Designing a minibinder against a PadR-family transcription regulator

The target was a protein from unclassified Chloroflexota containing the N-terminal domain of a PadR transcription regulator. Its binding site combined a largely hydrophobic helical surface with neighbouring loops and with strands bearing aromatic and positively charged side chains.

Target sequence: MEPFVMVLLAGGATHGYAIVGELAQLGITNGAVDVGQVYRTLRDLEEAGLVRSSWTTGTGPARRDYELTDGGHAALDEWGAVMKERARLVAEFEARYLEVVAVRRRQAT

Starting sequence of the 69-residue minibinder: NIFEELVERGKEAAEQGDFEGLFNAFEQFDFLAEQSGKEEDEEVKEKMRKLMEMLNKLRKKQFEAAALQ

Here is the predicted structure of the unmutated complex.
Amino acid sequence: MEPFVMVLLAGGATHGYAIVGELAQLGITNGAVDVGQVYRTLRDLEEAGLVRSSWTTGTGPARRDYELTDGGHAALDEWGAVMKERARLVAEFEARYLEVVAVRRRQAT
Amino acid sequence: NIFEELVERGKEAAEQGDFEGLFNAFEQFDFLAEQSGKEEDEEVKEKMRKLMEMLNKLRKKQFEAAALQ
């Protein structure tokens, strides 16, 4: 969950409720996104110094804004490299599986 | 008190289907609990749990409604 929360913040999301909505659209869970898990992830990232928050005040209720720190952007870059390698491995598996299917199809008459 | 006011604000937001408003009330509640050193107060913890329960219930209801469309 952490890499997805960080990449969404880097992409322009600024509020916890928006992160919940965007995670749901990604479909990375097998159901409704757990709001408590998302909130705890944001708090853990702030405690680790990867995210900072501030309160925006104005004419309405105060709203909490989140953003990546410089350390958060660096950690996200490390996750980017990890995710790139994972995507390569998934593509390799898929290619080998499709060949198995193709061989089986050629052998069925 | 302010914790009771935030719970009531959250309830009103939940009744209106206002996930953003409910989430903001929860965040303010959590921040004030931390600032006042009341994170371990059993009444505060129970109220926080109720706000989170309302958040997850509203989120699930809205997710299910979207799936039917």

Every structure and every effect on binding described here came from computation, not from experiment.

At the start, the binder's second helix laid Phe19 and Phe23 against target Tyr17 and Val35, Phe26 and Asp30 against target Tyr39, and Gln28 and Phe31 against target Trp55. Its third helix covered target Val35 and the preceding loop. Each trial introduced mutations into the binder that was the running best at the time.

Trial 1 changed glutamate 20 to phenylalanine and phenylalanine 63 to serine, and scored far below the starting design. Phe20 still lay against target Tyr17 and Arg63, but could not replace the glutamate's hydrogen bond to the first or salt bridge to the second. Ser63 lost contact with target Gly31 and Ala32. Either loss could have mattered, and neither mutation was kept.

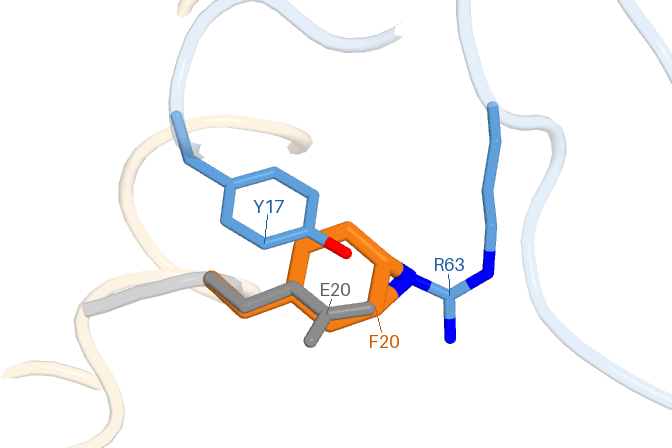
Glutamate 20 to phenylalanine beside target Tyr17 and Arg63, with the old side chain gray, the new one orange and target residues blue. Each close-up shows one of several predicted models, with close polar atoms joined by dashes; the discussion ignores those that don't recur across predictions.

Trial 2 combined glycine 21 to aspartate, phenylalanine 23 to tryptophan, asparagine 56 to glutamine and phenylalanine 63 to tyrosine. Predicted affinity rose. Trp23 retained the contacts with target Gly16, Tyr17 and Val35 and also reached Val20 and Tyr39. Asp21 made no lasting contact, Tyr63 stayed against the same loop, and Gln56 gave up a hydrogen bond to the backbone of target Val35. The salt bridge from binder Glu34 to target Arg43 also disappeared. The larger indole ring plausibly outweighed these losses, although its effect was not isolated. All four mutations entered the running best.

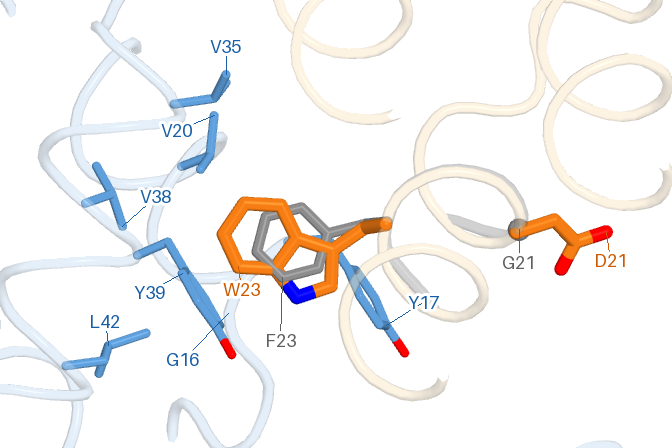
Phenylalanine 23 to tryptophan and glycine 21 to aspartate, with target Tyr17, Val20, Val35 and Tyr39.

In trial 3, phenylalanine 26 to isoleucine and leucine 55 to histidine ranked far lower than the running best. Ile26 no longer reached target Tyr39. His55 kept target Val35 and added Tyr17, but binder Phe19 lost target Val20 and Val35. Removing a ring and placing a polar group beside the hydrophobic patch may both have been costly.

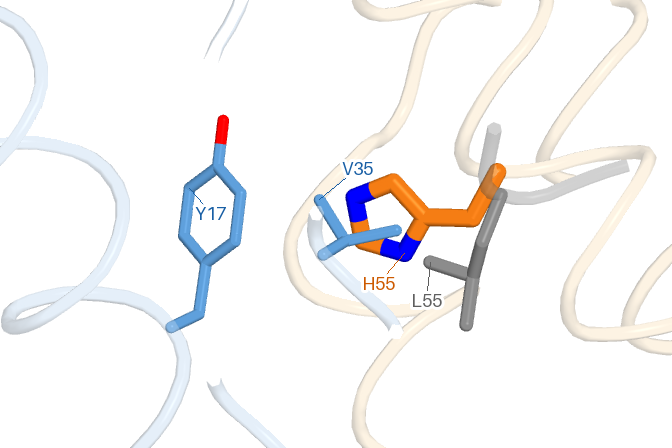
Leucine 55 to histidine, with target Tyr17 and Val35.

Trial 4 changed glutamine 28 to tyrosine and arginine 59 to asparagine, and outperformed the running best in silico. Tyr28 stayed on target Trp55 and rested against Ala62, whose backbone the glutamine had hydrogen-bonded. Asn59 left target Val20, kept Val35 and formed a hydrogen bond to the backbone of Val33. Elsewhere, binder Arg9 reached target Pro61, while binder Glu20 lost its hydrogen bond and salt bridge. Aromatic packing, the new backbone bond or both may explain the gain. The pair was carried forward.

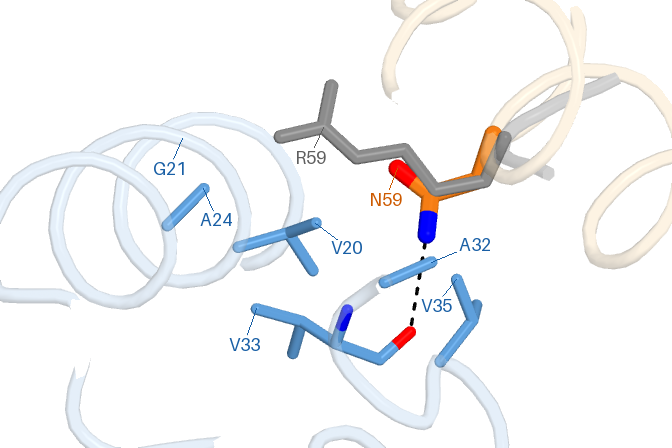
Arginine 59 to asparagine, with target Val20, Val33 and Val35.

Trial 5 paired glutamate 20 to proline with glutamine 62 to leucine, and predicted affinity fell sharply. Glu20 had touched target Tyr17, whereas Gln62 had no stable partner. The variant could not be placed reliably on the target, so contacts offered no explanation.

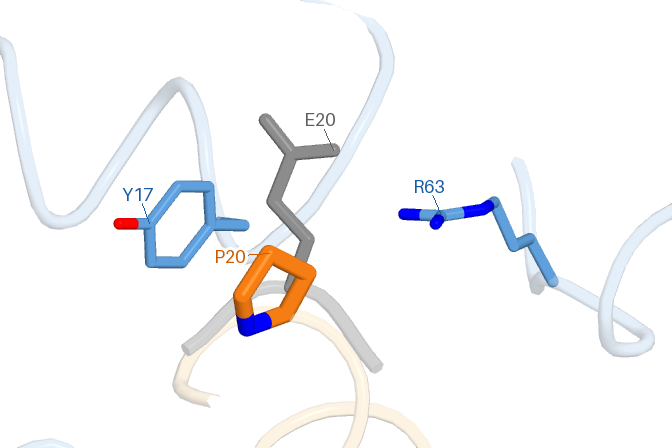
Glutamate 20 to proline, with target Tyr17 and Arg63.

In trial 6, valine 7 to tyrosine and glutamate 53 to aspartate scored about level with the running best. Neither position engaged the target before or after. Binder Gln56 gained hydrogen bonds to target Asp34 and the Val35 backbone without evident benefit, and the mutations were not retained.

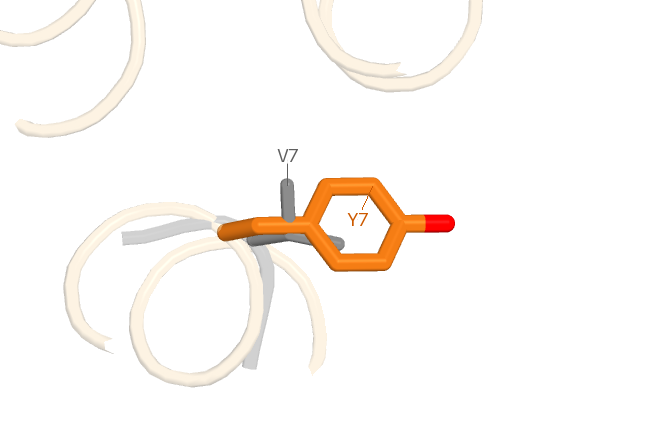
Valine 7 to tyrosine, with no target residue near enough to show.

Trial 7 introduced arginine 9 to lysine, phenylalanine 19 to tyrosine, asparagine 59 to valine and tyrosine 63 to methionine. The set was expected to reduce affinity greatly. Lys9 lost target Pro61, and Tyr19 kept target Tyr17 but lost Val20 and Val35, perhaps because its hydroxyl suited that nonpolar surface poorly. Val59 could not supply the side-chain hydrogen bond to target Val33, and Met63 moved from the loop to target Val20 and Ala24. No single loss could be blamed.

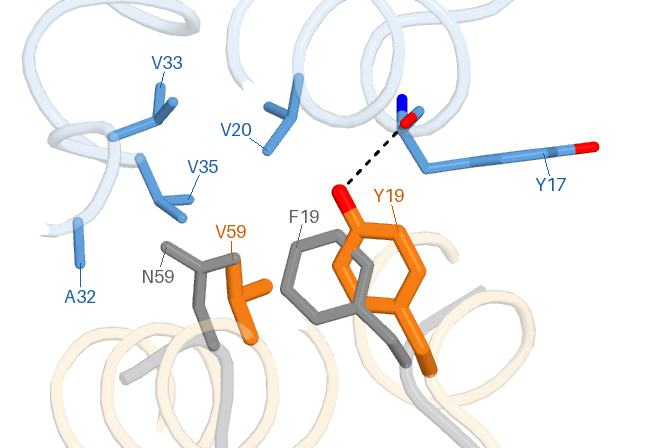
Phenylalanine 19 to tyrosine and asparagine 59 to valine, with target Tyr17, Val20, Val33 and Val35.

Trial 8 combined glutamate 20 to proline with leucine 68 to asparagine, and ranked about the same as the running best, which stayed in place. Pro20 maintained the contact with target Tyr17, and position 68 remained off the interface. Proline was therefore tolerable here, suggesting that the drop in trial 5 involved Leu62 or that particular combination.

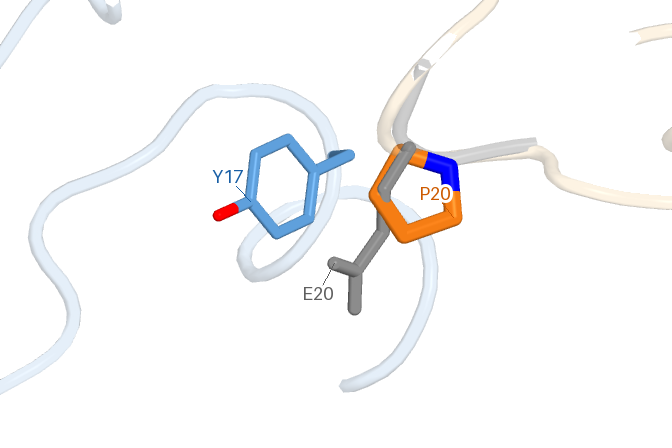
Glutamate 20 to proline, with target Tyr17.

Trial 9 changed arginine 9 to glutamate, tryptophan 23 to isoleucine, glutamate 27 to tryptophan and tyrosine 63 to isoleucine. It underperformed by a wide margin in silico, and no dependable binding arrangement emerged. Glu27 had formed a salt bridge with target Arg64 and a hydrogen bond with Tyr66. Removing that carboxylate along with the broad Trp23 ring probably weakened both the polar and hydrophobic parts of the modelled interface.

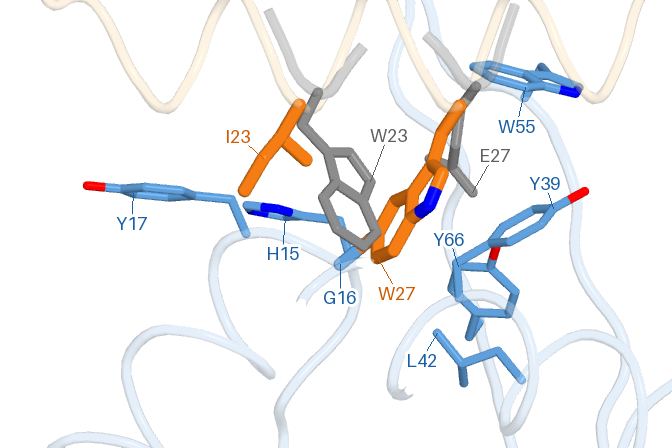
Glutamate 27 to tryptophan and tryptophan 23 to isoleucine, with target Tyr17, Tyr39, Trp55 and Tyr66.

In trial 10, glutamate 20 to proline and tryptophan 23 to phenylalanine scored far below the running best. Pro20 still touched target Tyr17. Phe23 lost target Tyr17 and Val20 and met Val38 and Leu42 instead, while binder Glu27 lost its salt bridge. Since Pro20 had been tolerated in trial 8, the smaller ring at position 23 was the likelier cause.

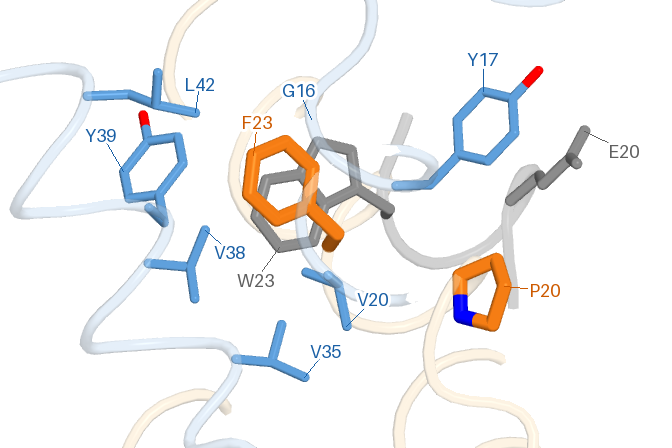
Tryptophan 23 to phenylalanine and glutamate 20 to proline, with target Tyr17, Val20, Val38 and Leu42.

Trial 11 brought together glutamate 20 to lysine, asparagine 24 to methionine, glutamate 27 to lysine and asparagine 59 to lysine. Predicted affinity fell steeply, and the binder's placement became uncertain. Glu20 and Asn24 had both touched target Tyr17, while Glu27 and Asn59 had supplied hydrogen bonds. Replacing acids with lysines near target Arg63 and Arg64 may have added repulsion.

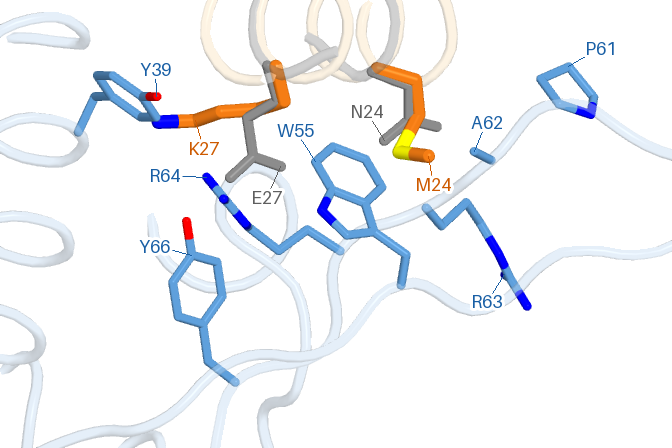
Glutamate 27 to lysine and asparagine 24 to methionine, overlaid on the earlier design's pose, with target Tyr39, Arg63, Arg64 and Tyr66.

Trial 12 changed aspartate 21 to alanine, asparagine 24 to lysine, methionine 52 to valine and leucine 55 to phenylalanine, and ranked much lower. Asp21 had only grazed target Pro61, but Asn24 had met target Tyr17, and Met52 and Leu55 had both lain against target Val35. Shortening one hydrophobic side chain and enlarging the other may have spoiled that fit, though no trustworthy complex was available to check.

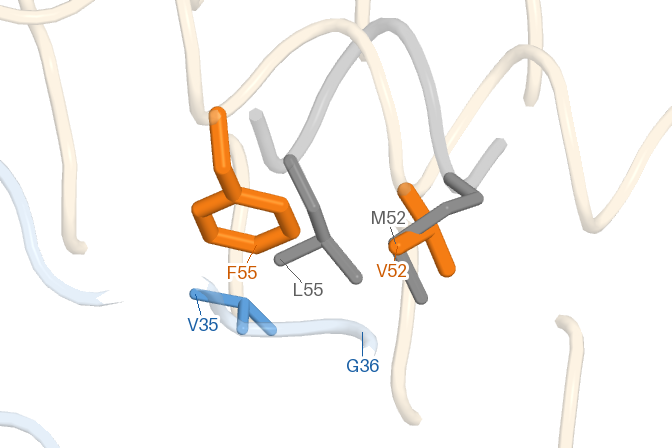
Methionine 52 to valine and leucine 55 to phenylalanine, with target Val35 and Gly36.

Trial 13 combined arginine 9 to glycine, phenylalanine 19 to asparagine, glutamate 20 to arginine and phenylalanine 31 to serine. These mutations were expected to reduce affinity substantially, and the bound geometry was unresolved. Phe19 had covered target Tyr17, Val20 and Val35, and Phe31 had met target Trp55. Small polar residues probably could not replace that hydrophobic surface.

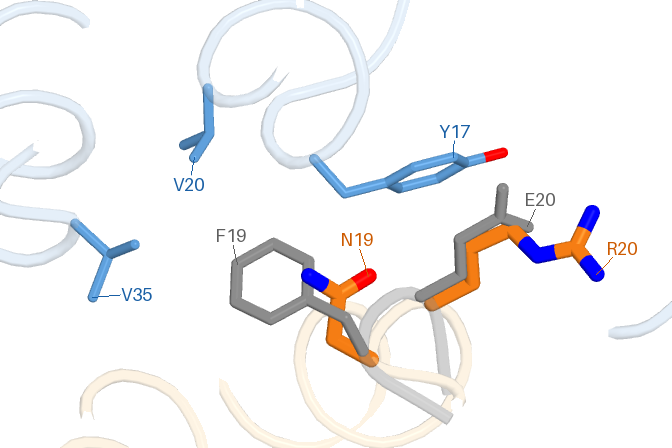
Phenylalanine 19 to asparagine and glutamate 20 to arginine, with target Tyr17, Val20 and Val35.

In trial 14, serine 36 to glutamine and valine 44 to threonine left predicted affinity essentially unchanged. Neither the old nor the new side chains made persistent contact with the target, and the running best was retained.

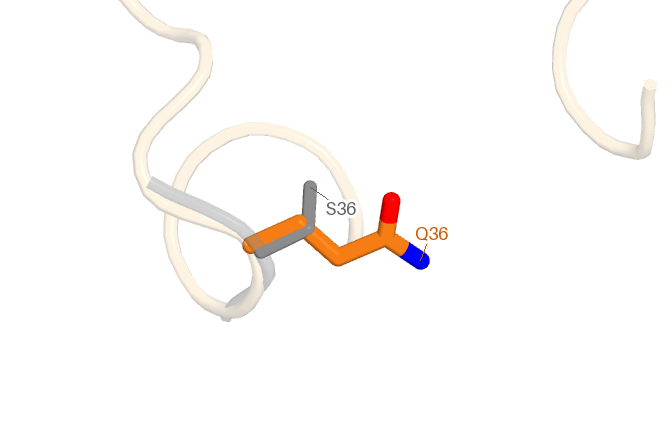
Serine 36 to glutamine, with no target residue near enough to show.

Trial 15 introduced arginine 9 to glutamine, glutamate 20 to lysine, tryptophan 23 to tyrosine and aspartate 30 to glutamate. It scored far below the running best and gave no reliable complex. Tyrosine may have filled the Trp23 site poorly, and lengthening Asp30 may have disturbed its hydrogen bond to target Tyr39, but the four effects could not be separated.

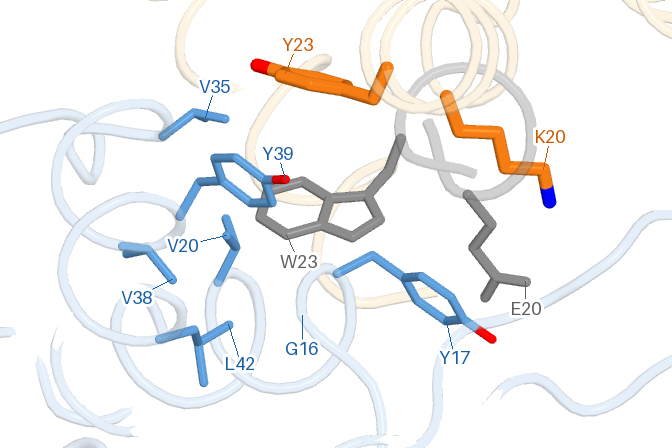
Tryptophan 23 to tyrosine and glutamate 20 to lysine, overlaid on the earlier design's pose, with target Tyr17, Val20, Val35 and Tyr39.

Trial 16 paired glutamate 27 to arginine with tyrosine 28 to phenylalanine, and strongly underperformed in silico. Arg27 still hydrogen-bonded to target Tyr66, but put a positive charge beside Arg64 where a salt bridge had been. Phe28 kept target Trp55 and lost Ala62. Charge repulsion was a likely contributor, although the missing hydroxyl may also have mattered.

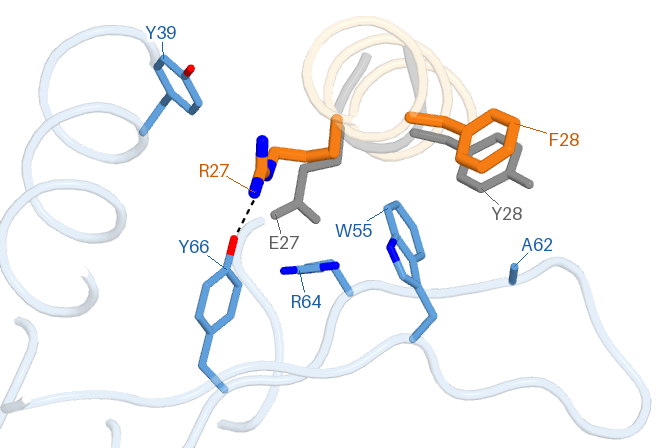
Glutamate 27 to arginine and tyrosine 28 to phenylalanine, with target Trp55, Ala62, Arg64 and Tyr66.

In trial 17, phenylalanine 19 to tyrosine and tryptophan 23 to methionine ranked far lower. Tyr19 again lost target Val20 and Val35, and Met23 did not reach target Val20 or Tyr39. Binder Glu27 lost its salt bridge, while binder Glu34 regained one with target Arg43. That gain apparently could not offset the thinner hydrophobic packing.

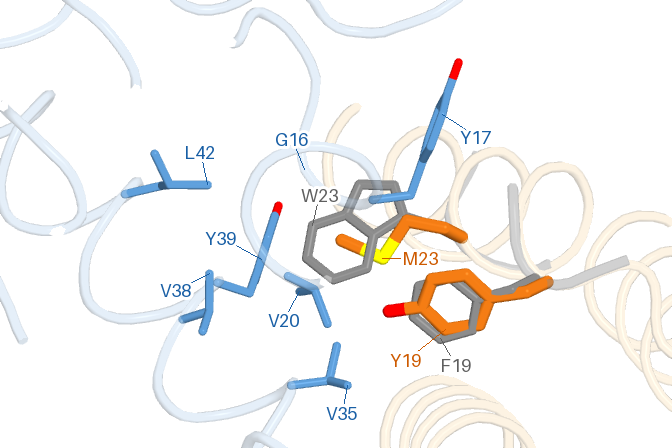
Tryptophan 23 to methionine and phenylalanine 19 to tyrosine, with target Tyr17, Val20, Val35 and Tyr39.

Trial 18 changed arginine 9 to glutamine, phenylalanine 26 to leucine, tyrosine 28 to lysine and aspartate 30 to serine. Predicted affinity fell by a large margin. Leu26 and Ser30 preserved the contact and hydrogen bond with target Tyr39, and Lys28 still met target Trp55. However, Gln9 lost target Pro61, Lys28 lost target Ala62 and binder Trp23 lost target Val35. Touching the same partners seemingly did not ensure an equally good fit.

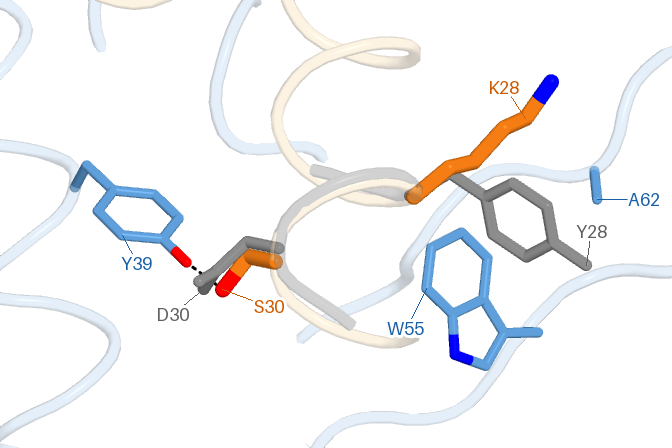
Tyrosine 28 to lysine and aspartate 30 to serine, with target Tyr39, Trp55 and Ala62.

The overall best was the design from trial 4, carrying the new residues Asp21, Trp23, Tyr28, Gln56, Asn59 and Tyr63. It ranked far higher than the start, and its interface was predicted with confidence.

Final sequence: NIFEELVERGKEAAEQGDFEDLWNAFEYFDFLAEQSGKEEDEEVKEKMRKLMEMLQKLNKKQYEAAALQ

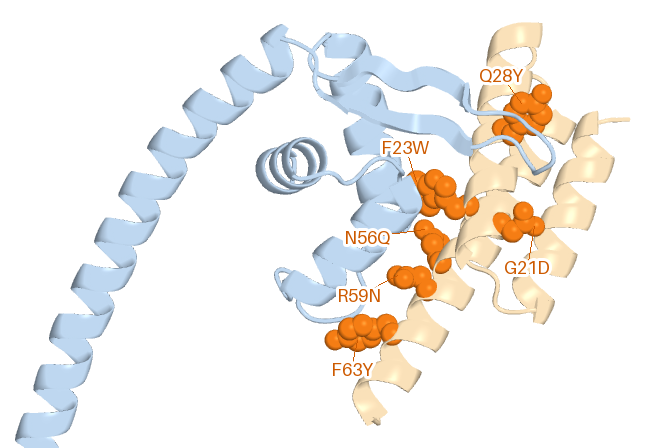
The final complex, with the target pale blue, the binder pale orange and side chains that differ from the start as orange spheres.

The predictions favored an aromatic face on the binder's second helix. At its centre was tryptophan at 23, spanning target Tyr17, Val20, Val35 and Tyr39. Phenylalanines at 19 and 26 flanked it, and tyrosine at 28 and phenylalanine at 31 met target Trp55. Acidic residues completed the face, with glutamate at 27 engaging target Arg64 and Tyr66, and aspartate at 30 engaging target Tyr39. On the third helix, the favored design had methionine at 52 and leucine at 55 against target Val35, asparagine at 59 bonded to the backbone of target Val33, and an aromatic ring at 63 over target Gly31 and Ala32.

The predictions disfavored variants with a smaller side chain at 23, added polarity at 19 or 55, positive charge at 27, or rings removed from the interface. Because mutations always came in groups, these preferences remained inferences, with the clearest support for keeping tryptophan at 23.